# Nanobody substitutions against an alphaproteobacterial polyketide cyclase

Target, a polyketide cyclase from Alphaproteobacteria: MSDSIAVHGSFTIERRYPTTPSKVFAACANPSLKRSWFADSDTHEVETYESDFRIGGAERLTYRFGPSSPFPGAELTNEGVYHDIVDQRRIVTSARMALQGKPISVALETIEIAGAGEETSLTCTFQGVFFEGADGPAMREQGWHDLLDRLGRALAS

Starting binder, a 122-residue nanobody (VHH): DVQLVESGGGSVQAGGSLRLSCAASGRTSRNVLFAWFRQAPGKEREFVVAIFELFGFISYADSVKGRFTISVDNAKDTVYLQMNSLKPEDTAVYYCAAGEGIDFYDGGWQYWGLGTQVTVSS

The predicted pose of the binder on its target:
Amino acid sequence: MSDSIAVHGSFTIERRYPTTPSKVFAACANPSLKRSWFADSDTHEVETYESDFRIGGAERLTYRFGPSSPFPGAELTNEGVYHDIVDQRRIVTSARMALQGKPISVALETIEIAGAGEETSLTCTFQGVFFEGADGPAMREQGWHDLLDRLGRALAS
Amino acid sequence: DVQLVESGGGSVQAGGSLRLSCAASGRTSRNVLFAWFRQAPGKEREFVVAIFELFGFISYADSVKGRFTISVDNAKDTVYLQMNSLKPEDTAVYYCAAGEGIDFYDGGWQYWGLGTQVTVSS
């Protein structure tokens, strides 16, 4: 349909973690560490998580919603590309999500990391467009809050 | 906001059929997911079926698969649950639920009706 109106939204989330910039960065850079907070969940089954962590490298996530979700078995794919990487400081990714093969969003995602005394500050900035079927900016923001809480727990272990 | 009003409940003998309706007002797009849940006396609310018509996705609980059918009439903004081959264990209050867009991280339902009683006697 030609009358669909894409929904645009952006948000910024800041967290402080009681650890070093190098450990926070490693949790974003190392595929097995990132999988643990970014992909793994009690509510869905990860089929594929791959990350070629370099400028121009791809990040791919495919998962299916679990039995407790509204749509058990539905497939979500997230396909990203790393556009900028500054060691222990910044990671910039574009990402395209699709539900059951139909694109639902495209976004630019910026992670910025800075030391703050004995803690590390992480700022996540999301800028995106949402199509029909998508969660929309408000739900996406809540999802990122939950992910960053999981990152905090992963860093504590 | 989506408002949901169920109707069509009642009493029926085992083996019979009922069709529940859920009128959904305030829906602004087809980006709305619908579900039916049920709660028997003294039991926790349980999932029955969900539909995201935009993607053609339907998921039934095992206990109702083959007997219940969900459908959506977009012109009337109404969700239907056709219940066939009813059993006494299907006795419950049936709730219509809705969500706007798929929730990747929580899977929660945002809107709920007040429910309609279904009683199946042996």

The site combined hydrophobic strand residues of the target (Phe65, Leu76, Leu99, Ile104), its loops around Phe71 and Gly133, and a helix bearing Met139. The starting nanobody approached it mainly through CDR2 and CDR3. Residues are numbered sequentially along each chain, with no antibody scheme.

All structures and binding changes here came from computational prediction, and none was measured. A script chose the substitutions and applied them to the template, meaning the best design at that point.

## p.Asp103Asn/p.Phe104Trp

With p.Asp103Asn/p.Phe104Trp swapped in, the nanobody was predicted to bind more strongly, and this became the template. In CDR3, Phe104 had lain against target Phe65, Leu76, Ile104 and Asp135. Trp104 kept these neighbours, reached target Met97 and hydrogen-bonded to Asp135, which a phenyl ring cannot do. Binder Asn103 touched target Met139 as Asp103 had, while binder Asn31 lost a backbone hydrogen bond to the target. The indole plausibly drove the gain, though it was not tested alone.

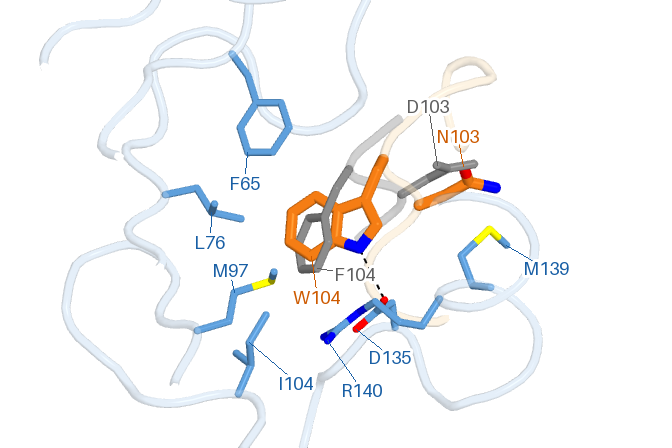
Close-up of p.Asp103Asn/p.Phe104Trp by target Phe65, Leu76, Met97, Asp135 and Met139, with old side chains gray, new ones orange and target residues blue. The close-ups each come from a single predicted structure, whose polar contacts are dashed; the text counts only contacts that most of the models share.

## p.Ser59Tyr/p.Trp104Gln

For p.Ser59Tyr/p.Trp104Gln, predicted binding was weaker than the template's, and the complex could not be modelled reliably. Ser59 in CDR2 had hydrogen-bonded to the backbone of target Pro72, where tyrosine may be too bulky. Glutamine can form hydrogen bonds but lacks the broad nonpolar face of binder Trp104. Either change could have been responsible.

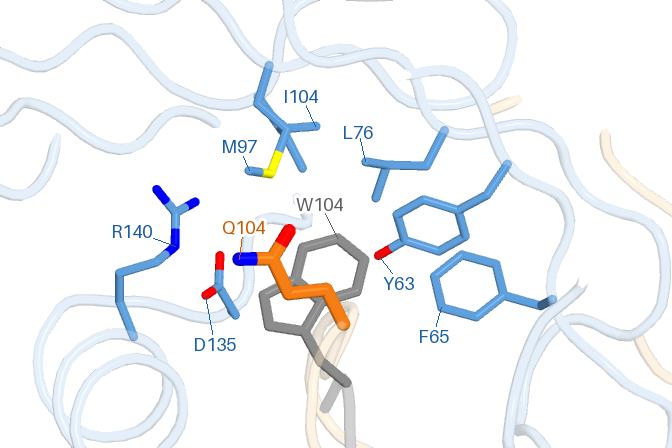
Close-up of p.Trp104Gln with target Phe65, Leu76, Met97, Ile104 and Asp135.

## p.Ser29Tyr/p.Phe57Pro

Against the template, p.Ser29Tyr/p.Phe57Pro lost heavily on predicted affinity, with no dependable placement on the target. Ser29 in CDR1 had made no lasting contact, whereas Phe57 in CDR2 had rested on target Phe71, Ala74 and Gln100. Proline removed that ring and may also have distorted the CDR2 backbone.

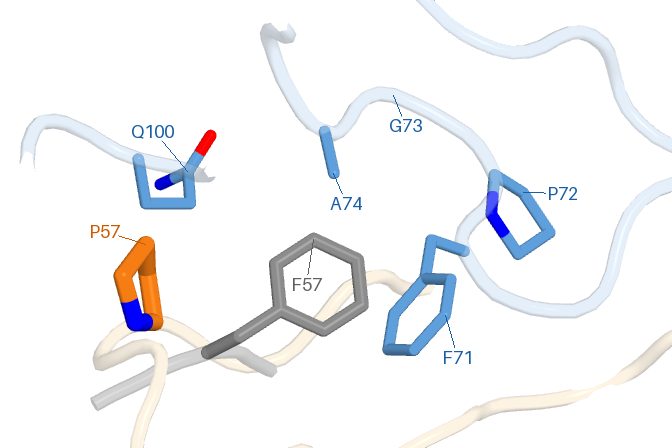
Close-up of p.Phe57Pro, laid onto the earlier design's pose, with target Phe71, Ala74 and Gln100.

## p.Leu33Gln/p.Phe57Ala/p.Gly101Arg

Introducing p.Leu33Gln/p.Phe57Ala/p.Gly101Arg gave a far weaker predicted binder whose position was uncertain. Binder Leu33, in CDR1, and Phe57 had both pressed against target Phe71, so making one polar and the other small probably left that ring poorly covered. Gly101 in CDR3 had only grazed target Gly133 and Ala134, and the arginine's effect could not be separated out.

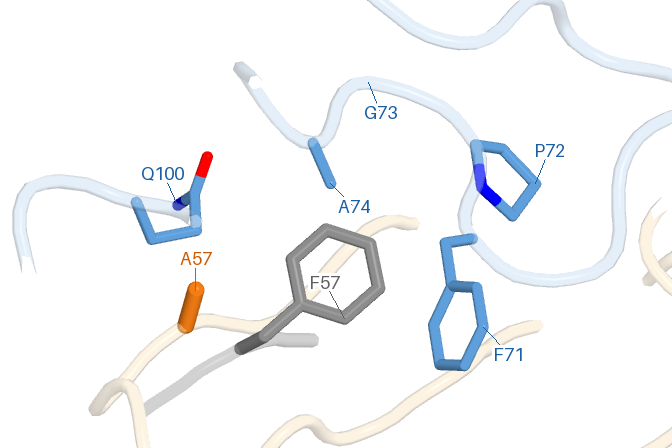
Close-up of p.Phe57Ala with target Phe71, Pro72, Ala74 and Gln100.

## p.Phe57Gly/p.Ser59Ile/p.Gly107Lys

The p.Phe57Gly/p.Ser59Ile/p.Gly107Lys variant's computed binding was far below the template's, and no trustworthy arrangement emerged. Glycine left no side chain for target Phe71 and Ala74, and isoleucine lacked the serine hydroxyl suited to the target's Pro72 backbone. Lysine added bulk and charge where CDR3 had brushed target Pro70. All these changes bordered the same target loop.

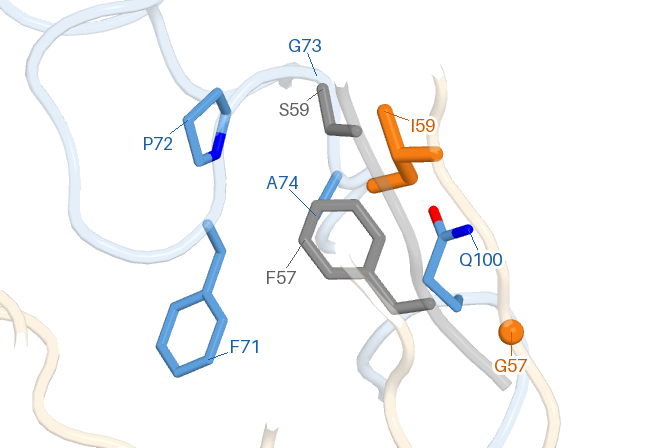
Close-up of p.Phe57Gly/p.Ser59Ile with target Phe71, Pro72, Ala74 and Gln100.

## p.Thr28Met/p.Leu54Gly/p.Tyr105Arg

The template beat p.Thr28Met/p.Leu54Gly/p.Tyr105Arg on predicted affinity, and the variant's docking was unresolved. Thr28 in CDR1 had no persistent partner. Leu54 in CDR2 had touched target Lys102 and Glu132, which glycine's lone hydrogen could hardly do. Tyr105 in CDR3 had lain on Gly143 of the target helix, an open patch that may suit a flat ring better than a flexible arginine.

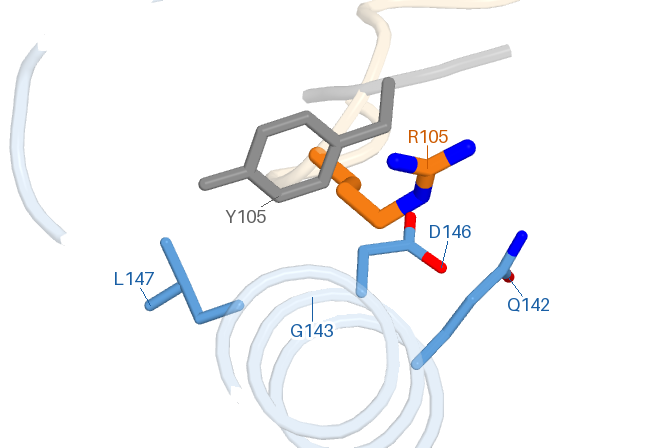
Close-up of p.Tyr105Arg, laid onto the earlier design's pose, with target Gln142, Gly143 and Asp146.

## p.Phe52Ile/p.Leu54Lys/p.Gly101Arg

Swapping in p.Phe52Ile/p.Leu54Lys/p.Gly101Arg strengthened predicted binding, and the variant became the template. In CDR2, Ile52 kept phenylalanine's contact with target Phe71, and Lys54 formed a salt bridge with target Glu132, impossible for leucine. In CDR3, Arg101 reached target Asp135.

The nanobody also shifted, bringing its Trp104 onto target Phe71 and taking its Ile102 off target Leu99 and Ile104. Positive charge beside an acidic loop was a plausible benefit, but no single substitution could be credited. Arg101 had appeared earlier in a much weaker variant, where its companions may have been the problem.

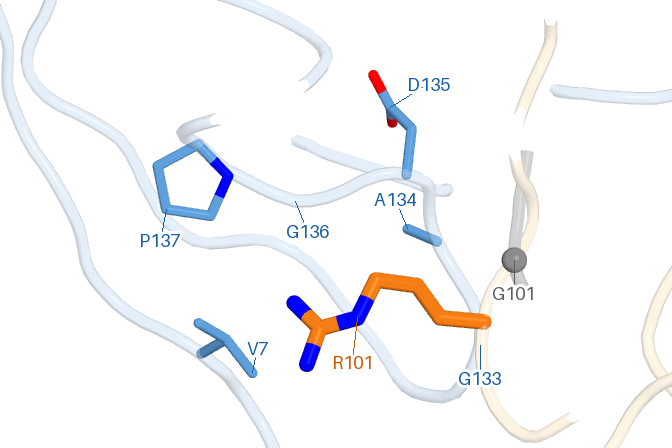
Close-up of p.Gly101Arg with target Gly133, Ala134, Asp135 and Gly136.

## p.Phe34Leu/p.Ile102His

Binding of p.Phe34Leu/p.Ile102His was predicted to be far weaker than the template's, with no credible complex. Ile102 in CDR3 had touched target Phe71 and shared a backbone hydrogen bond with target Gly133, and a polar ring may have fitted poorly there. Phe34 in CDR1 had no regular target contact, so any effect of leucine was probably on the nanobody's own structure.

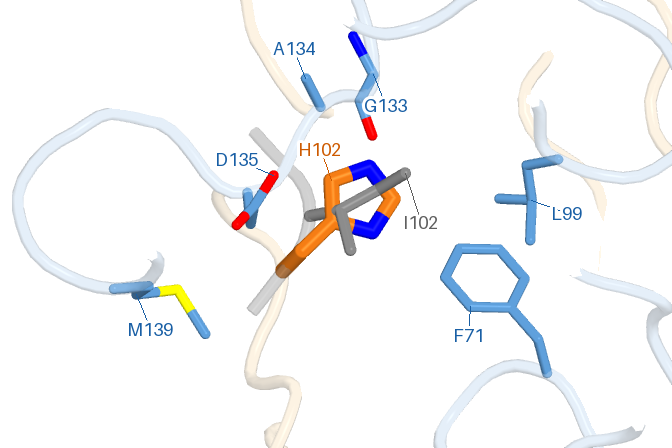
Close-up of p.Ile102His with target Phe71, Leu99, Gly133 and Asp135.

## p.Phe34Val/p.Phe57Ser/p.Ile102Val

Compared with the template, p.Phe34Val/p.Phe57Ser/p.Ile102Val fell far behind on predicted affinity and could not be placed with assurance. Serine put a small polar group against target Phe71 and Ala74, and valine shortened binder residue 102 beside the same ring. Shrinking binder Phe34 may additionally have loosened the support for the loops.

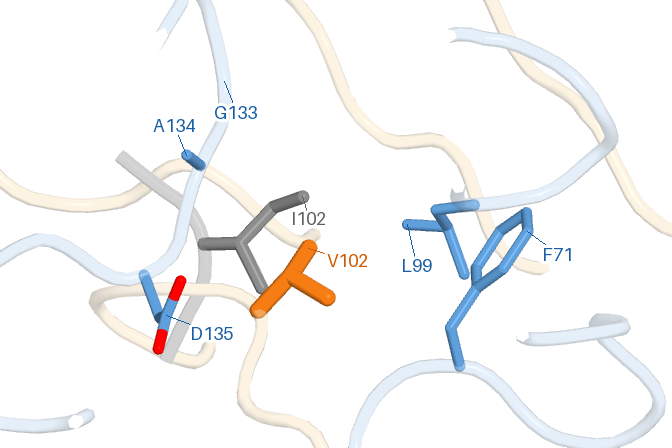
Close-up of p.Ile102Val with target Phe71, Leu99, Gly133 and Ala134.

## p.Phe57Val/p.Ile58Thr

With p.Phe57Val/p.Ile58Thr, the nanobody was predicted to bind more strongly, and both substitutions were carried forward. Val57 retained target Phe71 and Ala74 and exchanged Gln100 for hydrophobic Leu99. The adjacent CDR2 residue 58 made no sustained contact before or after. Binder Phe47 and Ala50 settled onto target Pro72 and Phe71 respectively, while binder Ile102 left Phe71.

Position 57 therefore did not need an aromatic ring. Valine may have supplied nonpolar bulk and a backbone preference that proline, alanine, glycine and serine lacked, although Thr58 could also have contributed.

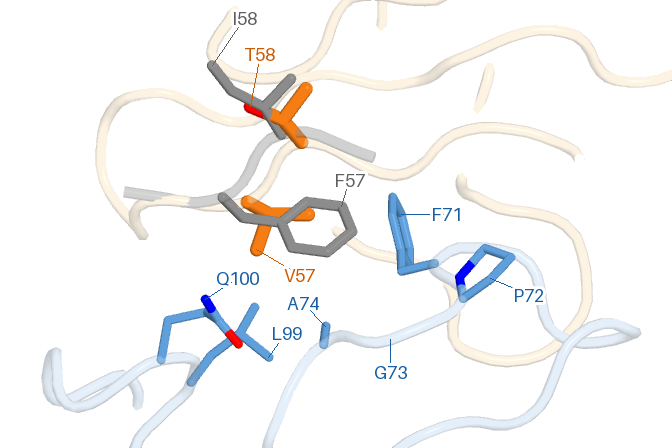
Close-up of p.Phe57Val/p.Ile58Thr with target Phe71, Ala74, Leu99 and Gln100.

## p.Ile102Val/p.Trp104Leu

For p.Ile102Val/p.Trp104Leu, modelled binding was far weaker than the new template's. Binder Val102 kept the backbone bond to target Gly133 but lost isoleucine's contacts with Ala134 and Asp135. Binder Leu104 gave up target Phe71, Leu99 and Met139 and the hydrogen bond to Asp135. A new backbone bond to target His44 apparently did not compensate for the smaller side chains.

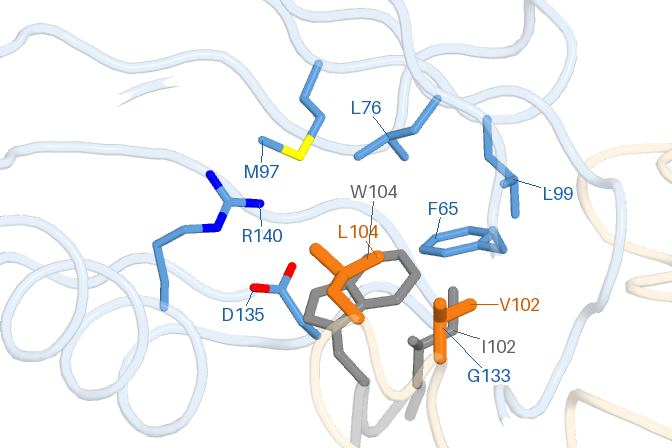
Close-up of p.Ile102Val/p.Trp104Leu with target Phe65, Leu76, Leu99, Gly133 and Asp135.

## p.Lys54His/p.Arg101Leu

The p.Lys54His/p.Arg101Leu variant lost to the template by a wide margin in predicted affinity. Binder His54, probably mostly uncharged, still touched target Glu132 but formed no salt bridge. Binder Leu101 only skimmed target Ala134 and Asp135, where arginine had rested. This supported a role for positive charge along the acidic loop, without showing which position mattered more.

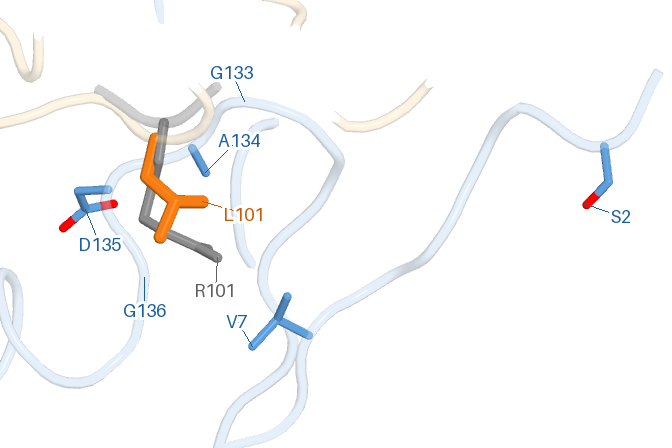
Close-up of p.Arg101Leu with target Gly133, Ala134, Asp135 and Gly136.

## p.Leu33Gln/p.Ile102Val/p.Trp104Leu

Putting in p.Leu33Gln/p.Ile102Val/p.Trp104Leu produced a much weaker predicted binder. Binder Gln33 still met target Phe71, and binder Val102 traded target Ala134 and Asp135 for Leu99. Of tryptophan's partners, binder Leu104 kept only target Asp135, without the hydrogen bond. The CDR3 pair had already fared very poorly alone, so little could be concluded about glutamine.

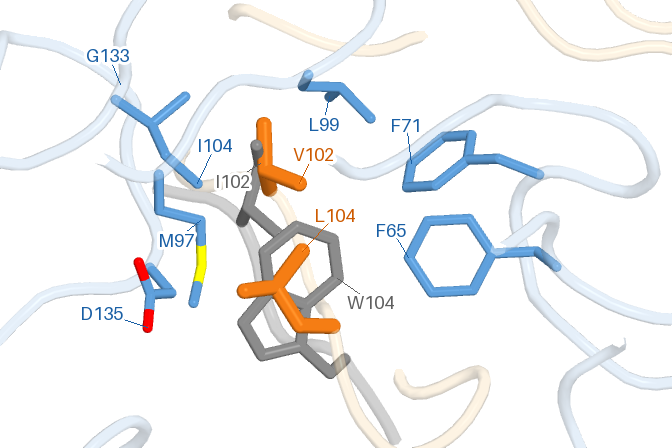
Close-up of p.Ile102Val/p.Trp104Leu with target Phe65, Phe71, Leu99, Gly133 and Asp135.

## p.Asp106Ser/p.Gly107Asn

Predicted binding of p.Asp106Ser/p.Gly107Asn was far below the template's. Both CDR3 residues had only brushed the target's Pro70 loop, and neither replacement held a contact. Binder Gly56 lost its backbone hydrogen bond to target Gln100. These small contact changes did not explain so large a drop, which may have reflected an altered CDR3 shape.

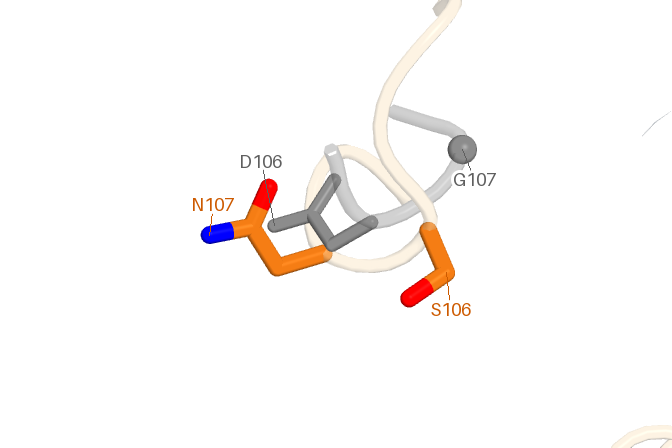
Close-up of p.Asp106Ser/p.Gly107Asn, with the old binder laid onto the new pose and no target residue near enough to draw.

## p.Gly99Asn/p.Ile102Val

Against the template, p.Gly99Asn/p.Ile102Val lost badly on computed affinity. Binder residue 99, in CDR3, had no stable target contact in either form. Binder Val102 again lost target Ala134 and Asp135, and the unchanged Trp104 lost its hydrogen bond to Asp135. Either the shorter side chain or the loss of glycine's flexibility may have unsettled the loop.

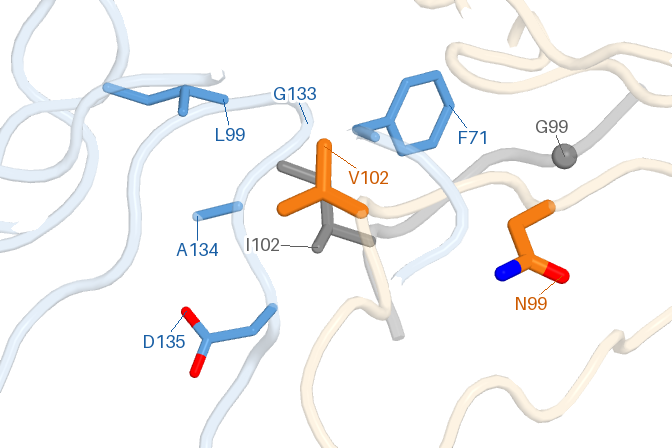
Close-up of p.Gly99Asn/p.Ile102Val with target Gly133, Ala134 and Asp135.

## p.Trp104Leu/p.Gly108Asp

Swapping in p.Trp104Leu/p.Gly108Asp left the nanobody a far weaker predicted binder. Binder Leu104 touched only target Phe65 and Asp135, losing the indole's hydrogen bond and most of its hydrophobic partners. CDR3 residue 108 had no consistent contact as glycine or aspartate. Leucine was the likelier cause, though an effect of aspartate on the loop remained possible.

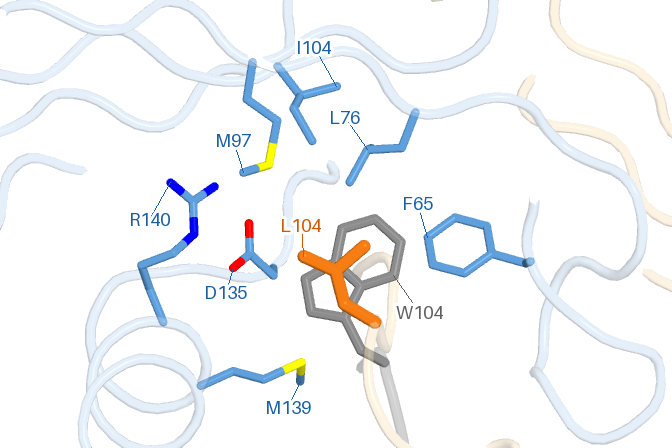
Close-up of p.Trp104Leu with target Phe65, Leu76, Ile104, Asp135 and Met139.

## p.Trp104Leu/p.Gly107Asn

For p.Trp104Leu/p.Gly107Asn, expected binding was much weaker than the template's. Binder Leu104 was again reduced to target Phe65 and Asp135, while binder Asn107 grazed target Ser68 to Pro70 in place of Pro70 and Phe71. Leucine seemed too small for the pocket, but both substitutions had appeared in other poor variants, so neither could be singled out.

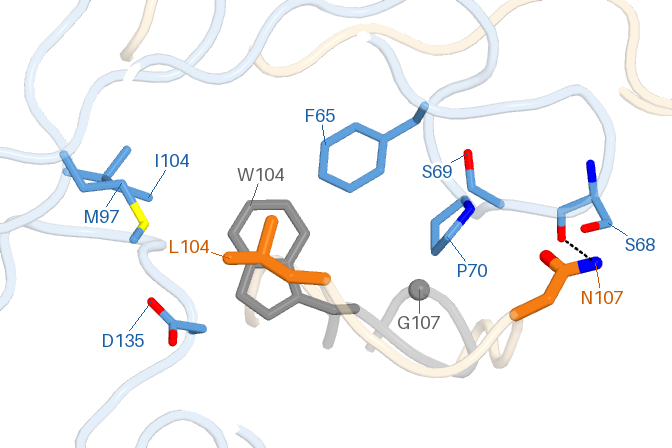
Close-up of p.Trp104Leu/p.Gly107Asn with target Phe65, Ser68, Ser69, Pro70 and Asp135.

## p.Ile52Glu/p.Ser59Gly

The p.Ile52Glu/p.Ser59Gly variant trailed the template greatly in predicted affinity, and its binding mode was undetermined. Glutamate put a charge where binder Ile52 had covered target Phe71. Glycine removed the side chain of binder Ser59, which had nestled against target Phe71 and Pro72 and hydrogen-bonded to their backbone. Both changes probably weakened the hold on that loop.

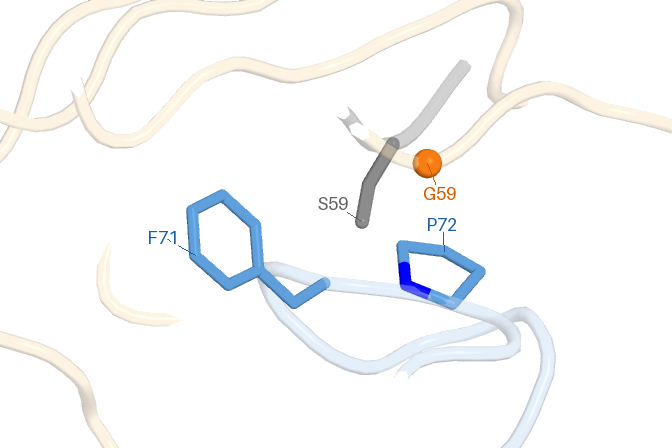
Close-up of p.Ser59Gly with target Phe71 and Pro72.

## Final design

The best design carried p.Phe52Ile/p.Leu54Lys/p.Phe57Val/p.Ile58Thr/p.Gly101Arg/p.Asp103Asn/p.Phe104Trp. It was predicted to bind far more strongly than the starting nanobody, through a confidently modelled interface.

Final sequence: DVQLVESGGGSVQAGGSLRLSCAASGRTSRNVLFAWFRQAPGKEREFVVAIIEKFGVTSYADSVKGRFTISVDNAKDTVYLQMNSLKPEDTAVYYCAAGERINWYDGGWQYWGLGTQVTVSS

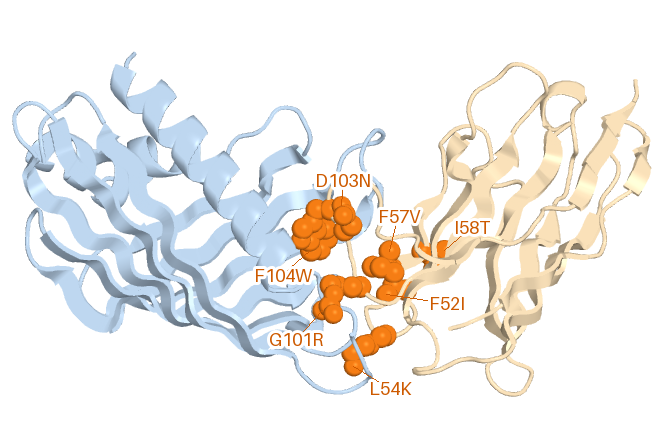
The whole final complex, with the target pale blue, the binder pale orange and side chains that differ from the start as orange spheres.

## What the target wanted from a binder

The predictions favored a large aromatic at binder position 104, ideally tryptophan, which spanned the pocket of target Phe65, Leu76, Leu99 and Ile104 and hydrogen-bonded to Asp135. They also favored hydrophobic cover for target Phe71 from binder Leu33, Ala50, Ile52, Val57 and Trp109, with a small hydroxyl-bearing Ser59 against that loop's backbone.

Along the target's acidic Glu132 to Asp135 loop, the preferred binder residues were positively charged Lys54 and Arg101, together with Ile102. Binder Phe55, on target Leu99 and Ile104, and Tyr105, hydrogen-bonded to target Asp146, completed the main contacts.

The predictions disfavored leucine or glutamine at binder position 104, valine or histidine at 102, very small residues or proline at 57, polar or charged replacements around target Phe71, and removal of the positive charges. Changing binder Phe34 or the CDR3 glycines at 99, 107 and 108 also accompanied large predicted losses, despite their scant target contact. Because every variant combined substitutions, these preferences remain inferences about the individual positions.